# Reading a Glycine-Rich Loop: A Small Helical Protein Against a DUF1572 Family Protein

This site asks a binder to solve a mixed chemical problem. Part of the surface is helical and carries charged and polar groups. Beside it runs a loop with acidic, greasy and basic residues around a pair of glycines. Glycines have no side chains to grip, so a partner must lie close to them or hydrogen-bond to their exposed backbone. A good binder therefore needs charge, greasy contact and close fit, each in its proper place.

The target is a DUF1572 family protein from Bacteroidota, possibly one domain of a longer chain. The binder is a minibinder, a small protein built of helices. Its structures here are modelled, and every verdict on binding comes from a computed estimate of interface quality, not from an experiment.

Target sequence: MKEALIELFRQDLNRLKQEIELYNNESALWKTEHSIKNSGGNLCLHIIGNLKTFIGNGLAEIGYVRQRDLEFSAKDVDRAKMYAEIDETIEIVSQAIGKLKEDQIKGDFPMLIGGKEAGMAFTLIRLHAHLNYHLGQINYHRRILDKN

Starting binder sequence: GDAEINALSLEELIKKAKEQKEIVKKLAEIEKTSKNKELIKKIRDAEKKRYRKLLVAALKKSPALELLIQEEGFDGTTDEILELLIKEYEKQ

Co-folded model of the target and the binder:
């Protein structure tokens, strides 16, 4: 289970980087329009912050200081910085999950997420699903809004 | 126990959660320099679990806040849930 989760997180975080790279127009990356309330850029920052918080702080206690409001309000973040942060997130996730022992995998996740308790295995699967949920949103945001 | 926690008022639950947060923080500091890191970690994990239980119980006594968190998909951490509970309680 651990190796499969690490591989899936690595593959899908690399896909996140690829989705950001595919934006032709810098302004489109941060654009919102009508009922599309969150840009692809902001969703990328949100994925990074979410995973560094729950996997990084939750499992490896890396001391990441989350600024959730900035995930959704920041604009014009340098793409090279975003790529570096995605790469850092891949490493954090891979190392944190790789260090889990059997009793930890069978136990509770050590933090609430949205006011809810859950098991370690369920939570890790849910965090991977959350990444893919936002990947789908980013893909369609790009296809709709990156027209030039 | 759970029965003790469920009998507490929202005010008492928030007070105990604040105290529990500090206990967990102190145990984290002790763990860094302990000769018995594995034992301290086990104790800290038990105290973190109590912290989570206090906040879940407090949310059940704040059903409008609990519903808002779920409907908005807020991915708040344990500490962020405590801060939301404090803010909501102080509005009353």
């Amino acid at each position: 289970m651990k190796e499969a989760l690490i591989e899936l997180f690595r593959q899908d975080l690399n896909r996140l980087k690829q989705e950001i790279e595919l934006y032709n127009n810098e302004s489109a990356l941060w654009k919102t329009e009508h009922s599309i309330k969150n840009s692809g850029g902001n969703l990328c920052l949100h994925i990074i912050g979410n995973l560094k918080t729950f996997i990084g702080n939750g499992l490896a206690e890396i001391g990441y200081v989350r600024q959730r409001d900035l995930e959704f309000s920041a604009k014009d973040v340098d793409r090279a910085k975003m790529y570096a942060e995605i790469d850092e997130t891949i490493e954090i996730v891979s190392q944190a999950i790789g260090k889990l022992k059997e009793d930890q995998i069978k136990g509770d996740f050590p933090m609430l997420i949205g006011g809810k308790e859950a098991g370690m295995a369920f939570t890790l699967i849910r965090l991977h699903a959350h990444l893919n949920y936002h990947l789908g949103q980013i893909n369609y945001h790009r296809r709709i809004l990156d027209k030039n | 126990g759970d029965a003790e926690i469920n009998a507490l008022s929202l005010e008492e639950l928030i007070k105990k959660a604040k105290e529990q947060k500090e206990i967990v923080k102190k145990l984290a500091e002790i763990e860094k320099t302990s000769k018995n890191k594995e034992l301290i970690k086990k104790i800290r994990d038990a105290e973190k679990k109590r912290y989570r239980k206090l906040l879940v119980a407090a949310l059940k006594k704040s059903p409008a806040l609990e519903l808002l968190i779920q409907e908005e998909g807020f991915d708040g951490t344990t500490d962020e849930i405590l801060e939301l509970l404090i803010k909501e309680y102080e509005k009353q």

On the target, the loop runs from D108 through P110, M111 and L112 to G114, G115, K116 and E117. Nearby lie E61, R66 and R68, with N50 and F54 on the helices. The binder's helix 3 supplies R44, K49, R52, L55, V56 and L59. Helix 4 supplies I69 and Q70, the next loop F74 and D75, and helix 5 T78 and I81.

## The charged edge and the loop's flank

The first mutant carries R44 to E at position 44 and Q70 to I at position 70. From what the model says, this pair likely diminishes binding, and by a large margin, so the working design stays as it was. In that design, binder R44 on helix 3 forms a salt bridge with target E61, while Q70 on helix 4 rests against target K116. The mutant's modelled pose is too uncertain to read contacts from. Glutamate would set like charge against E61, which may contribute, but the two substitutions are not separated.

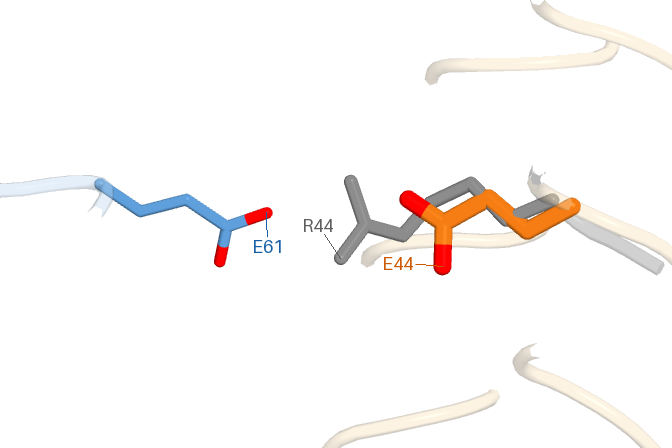
R44 to E at position 44, with the old side chain in gray, the new one in orange and the target's E61 in blue. Dashes in these pictures mark polar contacts in a single prediction; a bond that most other predictions lack is treated as absent in the text.

The next mutant combines L67 to K, G73 to E and T78 to H. Its predicted outcome is a gain of affinity, and it becomes the working design. K67, on helix 4, has no steady target contact before or after. E73, in the loop before helix 5, gains a salt bridge with target R126, where glycine only brushed R68. On helix 5, H78 keeps T78's contact with target L112 but loses the side-chain hydrogen bond to that residue's backbone. Binder R52 also gives up its salt bridges with D108 and E117. The new opposite-charge pairing at E73 may help, though the three substitutions share the credit.

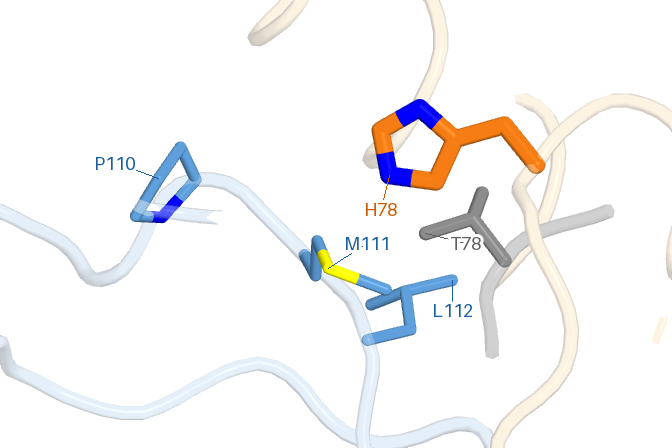
T78 to H at position 78, beside the target's P110, M111 and L112.

## Helix 3 over the glycines

The next mutant changes helix 3 at three places: E38 to N, L55 to M and L59 to F. Its affinity for the target is estimated to be lower than that of the working design, which is kept. F59 still rests against target G115, as L59 did, but M55 now only grazes L112, where L55 sat firmly. Elsewhere, Q70 leaves K116 and I81 leaves L112, while F74 settles against R68. The larger ring at position 59 may fit the glycine surface less well; the grouped substitutions leave that unproven.

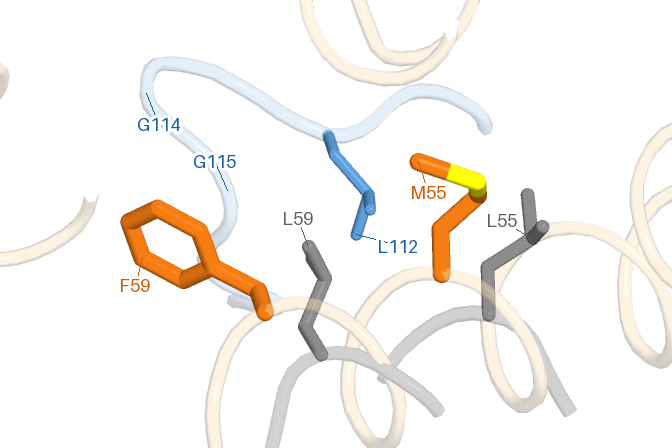
L59 to F and L55 to M, near the target's L112, G114 and G115.

The next mutant pairs L59 to K with Q70 to R. From what the model says, it likely diminishes binding, again by a large margin, and it is set aside. K59 keeps contact with target G115, so contact alone does not preserve the prediction. R70 loses the steady contact that Q70 had with target K116, the binder's K49 loses its salt bridge with D108, and I81 no longer rests on L112. Like charge between R70 and K116 is a plausible part of the trouble, but K59 could be responsible as well.

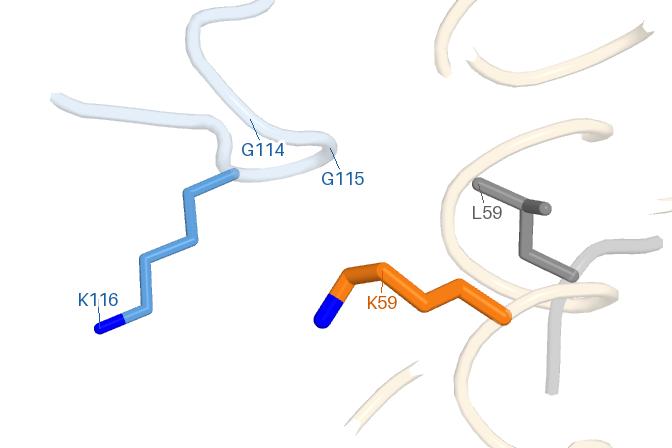
L59 to K at position 59, near the target's G114, G115 and K116.

A single substitution follows: L59 to S at position 59. The predicted outcome is a large loss of affinity, and the working design stands. S59 has no steady contact with target G115. The neighbourhood shifts too: L55 leaves L112, Q70 leaves K116, and I69 moves from G114 to G115. With nothing else changed, the loss belongs to this substitution. Serine is small and polar, and it probably cannot replace the greasy surface that leucine lays against the glycine.

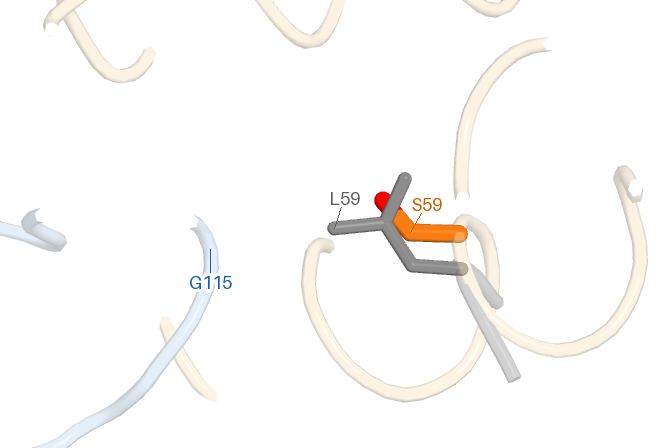
L59 to S at position 59, facing the target's G115.

The next mutant joins E38 to K, K49 to I and L59 to Y, all on helix 3. Its affinity is estimated to be far lower than that of the working design, which is retained. Before the change, E38 lies close to target K101, K49 pairs with D108, and L59 covers G115. The mutant's pose is not modelled with enough confidence to say what replaces these contacts. Isoleucine cannot form the salt bridge that K49 makes, which may matter, but the blame cannot be divided.

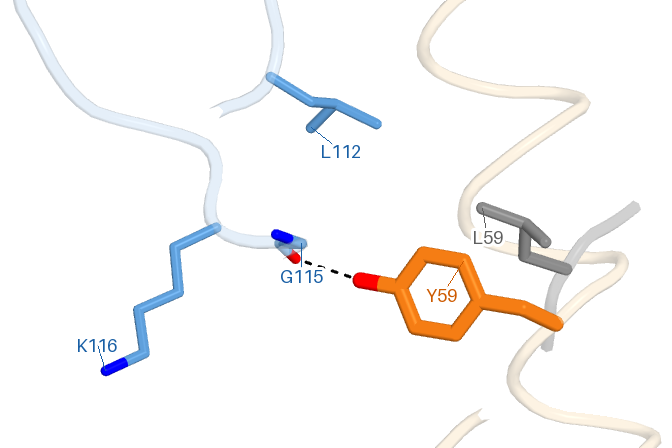
L59 to Y at position 59, near the target's L112, G115 and K116.

## Helix 5 and the glycine backbone

On helix 5, one substitution is made: I81 to Y at position 81. From what the model says, it likely enhances binding, and the mutant becomes the working design. I81 rests against target L112. Y81 keeps that contact, adds G115, and its side chain hydrogen-bonds to the backbone of G115. D75 gains a side-chain hydrogen bond to the backbone of G114, although R52 leaves M111 and Q70 leaves K116. Tyrosine probably suits this spot because it combines an aromatic face with a polar group, and the glycine backbone offers a partner for the latter.

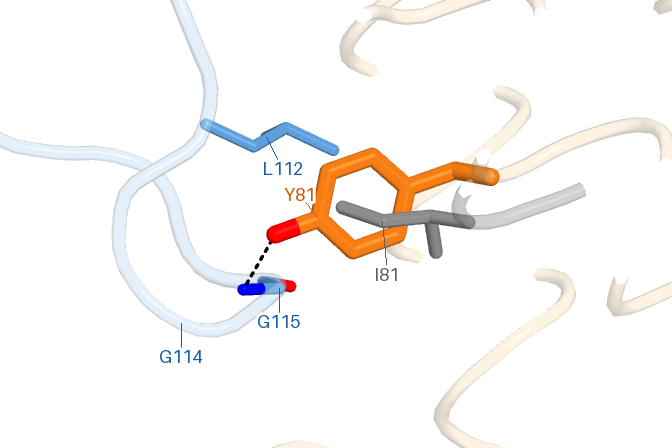
I81 to Y at position 81, near the target's L112, G114 and G115.

The next mutant carries F74 to L in the loop and Y81 to A on helix 5. The predicted outcome is a large loss of affinity, so neither substitution is kept. A81 only grazes target L112 and loses both the contact and the hydrogen bond at G115. L74 touches R68 lightly, where F74 touched G114 just as lightly. E73 gains a side-chain hydrogen bond to H46, without rescuing the prediction. Alanine's small size probably explains the lost contacts at position 81, though the effect of L74 is not isolated.

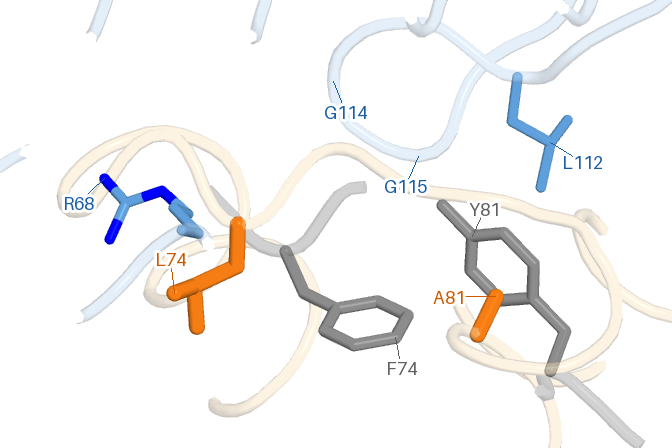
Y81 to A and F74 to L, near the target's R68, L112, G114 and G115.

## The centre of helix 3

The next mutant combines R52 to Y with L59 to I. Its affinity is estimated to be far lower than that of the working design, which remains in place. Y52 rests against target P110, M111, L112 and E117, a broad contact, but it loses R52's side-chain hydrogen bond to the backbone of P110. I59 still covers G115. Nearby, K49 loses its salt bridge with D108 and K53 its salt bridge with E117. The bulky ring may disturb these neighbours, an inference only.

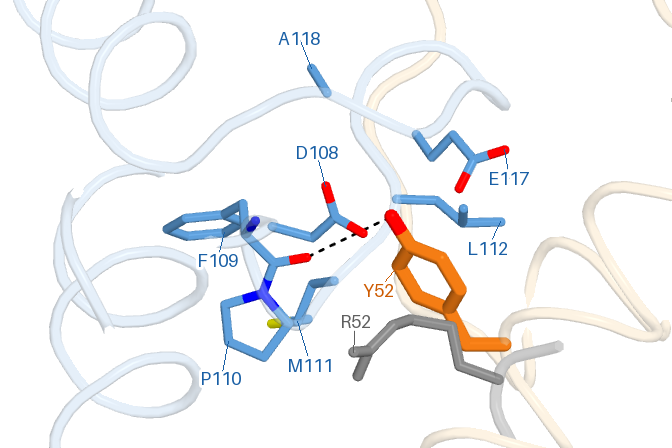
R52 to Y at position 52, near the target's D108, F109, P110, M111, L112, E117 and A118.

L59 to I is then tried alone at position 59. From what the model says, it likely has no effect on binding, and the working design is unchanged. Isoleucine rests against target G115 just as leucine did, and no other contact shifts. The two side chains are alike in size and greasiness, which probably accounts for the result. It also suggests that the preceding loss comes from Y52, or from Y52 acting together with I59.

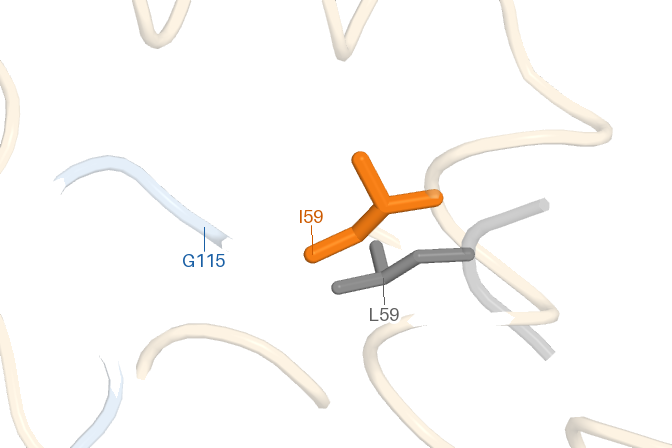
L59 to I at position 59, against the target's G115.

## Where helix 4 meets helix 3

On helix 4, Q70 to W is made alone at position 70. The predicted outcome is a large loss of affinity, and the substitution is not adopted. In the working design Q70 only grazes target G114 and K116, so little direct contact is at stake. The mutant's pose is too uncertain to show where the tryptophan goes. Its size may be the difficulty beside this close-fitting loop, but the contacts cannot confirm it.

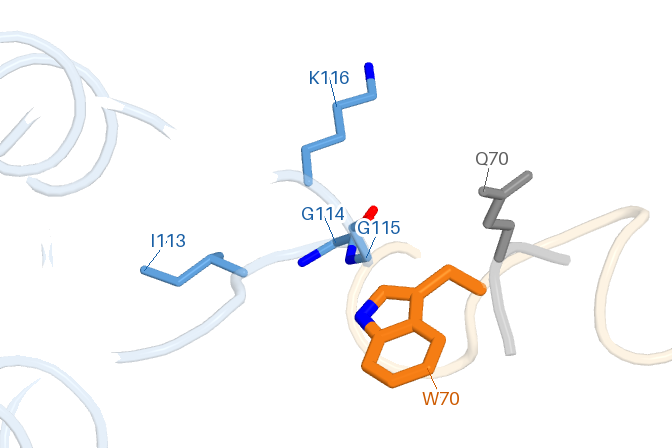
Q70 to W at position 70, near the target's I113, G114, G115 and K116.

The next mutant carries R44 to G and V56 to Y, both on helix 3. Its affinity is estimated to be lower than that of the working design, which is kept. G44 cannot pair with target E61, although the binder's K41 takes up that salt bridge. Y56 extends V56's contact with L112 to K116 and E117, yet L55 leaves L112 and K49 loses D108. The larger side chain may crowd its neighbours, but the loss of R44 is an equally open explanation.

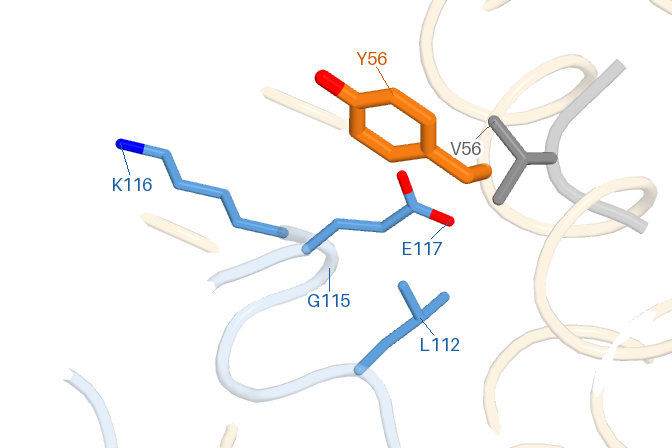
V56 to Y at position 56, near the target's L112, G115, K116 and E117.

Position 70 is changed alone once more, this time Q70 to E. From what the model says, this likely has no effect on binding, and the working design stays. Despite its opposite charge, E70 makes no steady contact with target K116. Nearby exchanges are mixed: R52 gains a salt bridge with E117 and V56 rests against that residue, while K49 loses D108. The light contact of the original glutamine probably leaves little to lose.

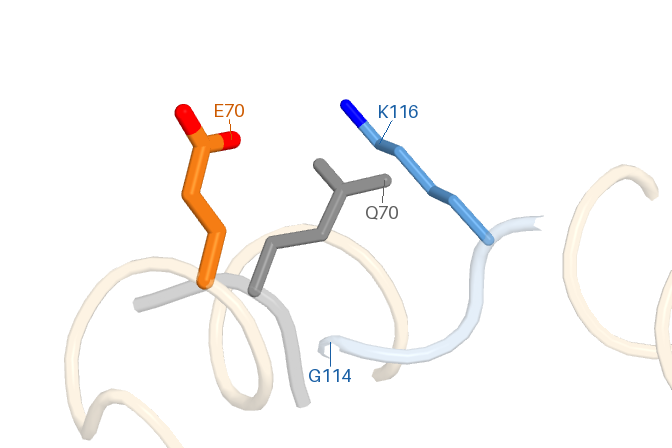
Q70 to E at position 70, near the target's G114 and K116.

The next mutant joins V56 to A and L59 to I on helix 3. The predicted outcome is a gain of affinity, and both substitutions enter the working design. A56 only grazes target L112, G115 and E117, where V56 sat firmly on L112; I59 still covers G115. R52 gains M111 and a salt bridge with E117, while giving up P110, and F74 settles against R68. Since I59 alone is predicted to be neutral, A56 or its combination with I59 is the likelier source. The smaller side chain may give R52 room.

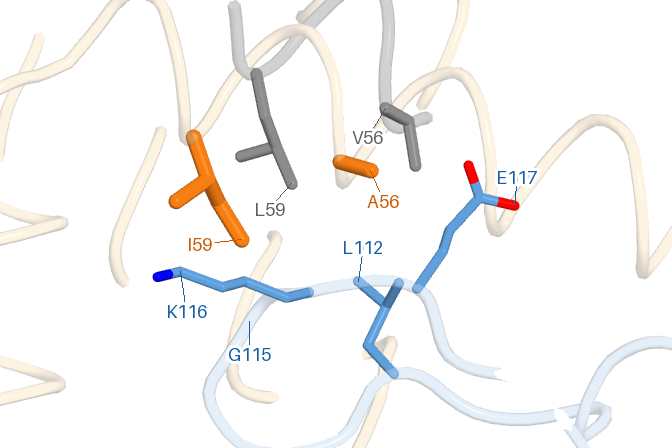
V56 to A and L59 to I, near the target's L112, G115, K116 and E117.

## From helix 5 back to helix 3

The next mutant changes E72 to H, F74 to M and Y81 to I. Its affinity is estimated to be lower than that of the working design, which is retained. I81 keeps target L112 but loses G115 and Y81's side-chain hydrogen bonds to the backbone of G114 and G115. M74 touches R68 only lightly, and H72 has no steady contact. D75, itself unchanged, loses its hydrogen bonds to N50 and R66 and its salt bridge with R68. Isoleucine has no polar group to replace tyrosine's, a likely part of the loss, though three substitutions share it.

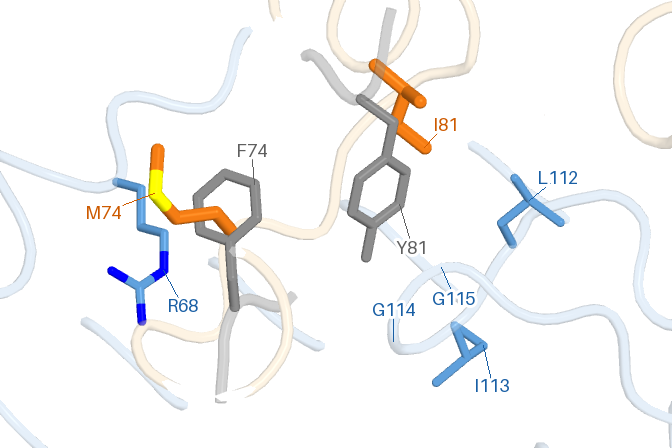
Y81 to I and F74 to M, near the target's R68, L112, I113, G114 and G115.

The next mutant pairs A56 to W on helix 3 with E73 to D in the loop. From what the model says, it likely diminishes binding, by a large margin, and it is not kept. W56 rests against target G115, K116 and E117, far more contact than A56 makes. D73 touches R68 lightly, as E73 did. Meanwhile D75 loses its salt bridges with R66 and R68, and Y81 loses the hydrogen bond to G114. Tryptophan's bulk may push the surrounding interface out of place, but D73 is not ruled out.

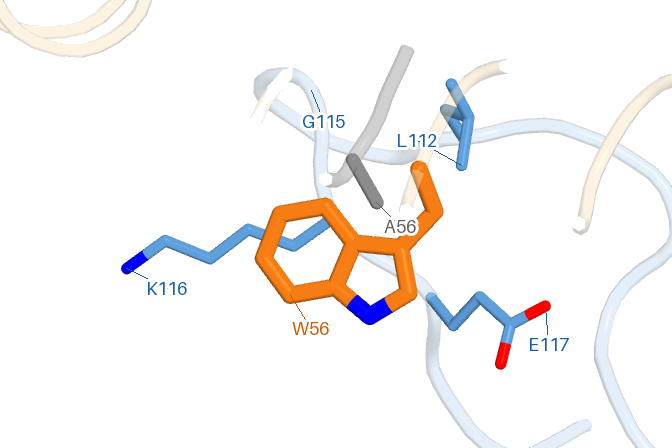
A56 to W at position 56, near the target's L112, G115, K116 and E117.

The next mutant makes one substitution, R52 to G at position 52. The predicted outcome is no real change in affinity, and the working design keeps its arginine. G52 loses R52's salt bridges with target D108 and E117 and only grazes L112. K49 now pairs with D108 and T77 rests against M111, while K48 loses E61. The replacement bridge from K49 may offset part of what R52 gave.

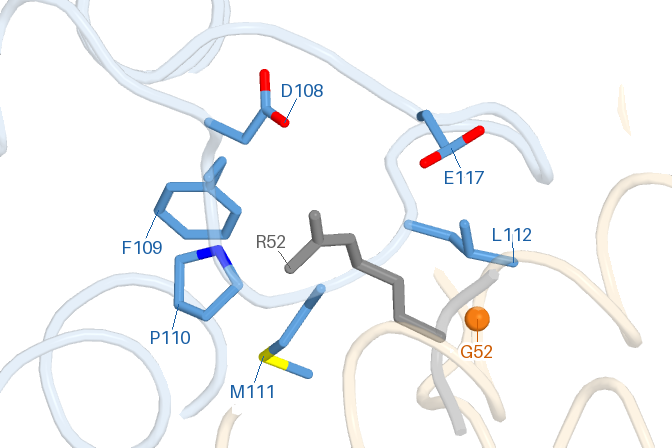
R52 to G at position 52, near the target's D108, F109, P110, M111, L112 and E117.

The best design overall is therefore the one carrying L67 to K, G73 to E, T78 to H, I81 to Y, V56 to A and L59 to I. It is predicted to bind far better than the starting design.

Final binder sequence: GDAEINALSLEELIKKAKEQKEIVKKLAEIEKTSKNKELIKKIRDAEKKRYRKLLAAAIKKSPALEKLIQEEEFDGTHDEYLELLIKEYEKQ

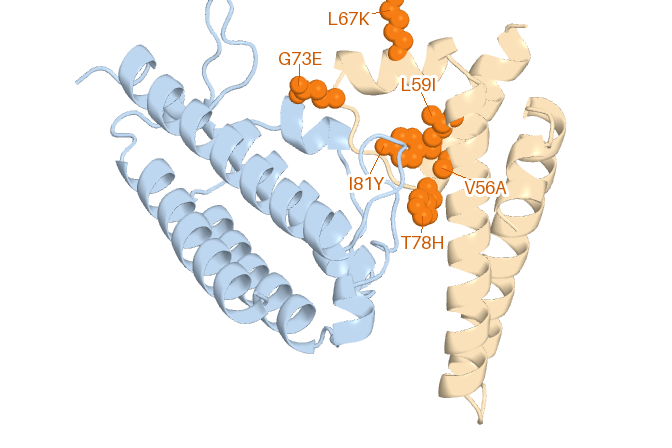
The whole final complex, with the target in pale blue, the binder in pale orange and the side chains that differ from the start as orange spheres.

## What this target wants from a binder

The predictions favor a medium-sized greasy side chain at position 59, over target G115. Leucine and isoleucine serve equally, while serine alone is costly. Lysine, phenylalanine and tyrosine appear only in losing combinations, so they are best avoided, with some doubt.

At position 81 they favor tyrosine, which covers L112 and G115 and hydrogen-bonds to the glycine backbone. Alanine and a return to isoleucine both accompany losses. At position 56 they lean toward a small side chain: alanine arrives with a gain, tyrosine and tryptophan with losses, though never alone.

Position 70 tolerates glutamine or glutamate, but not tryptophan; isoleucine and arginine fare badly in company. Position 52 tolerates arginine or even glycine, whereas tyrosine looks harmful. More contact is thus not always better.

Basic residues near E61, D108 and E117 suit the charges there, and in the final model R44, K48, R52 and K53 fill that role. Replacing R44 coincides with losses, never in isolation. D75 was never changed, but it links N50, R66 and R68 in the final model, which makes it a sensible residue to keep. H78, E73 and K67 came in together, so their separate worth remains open.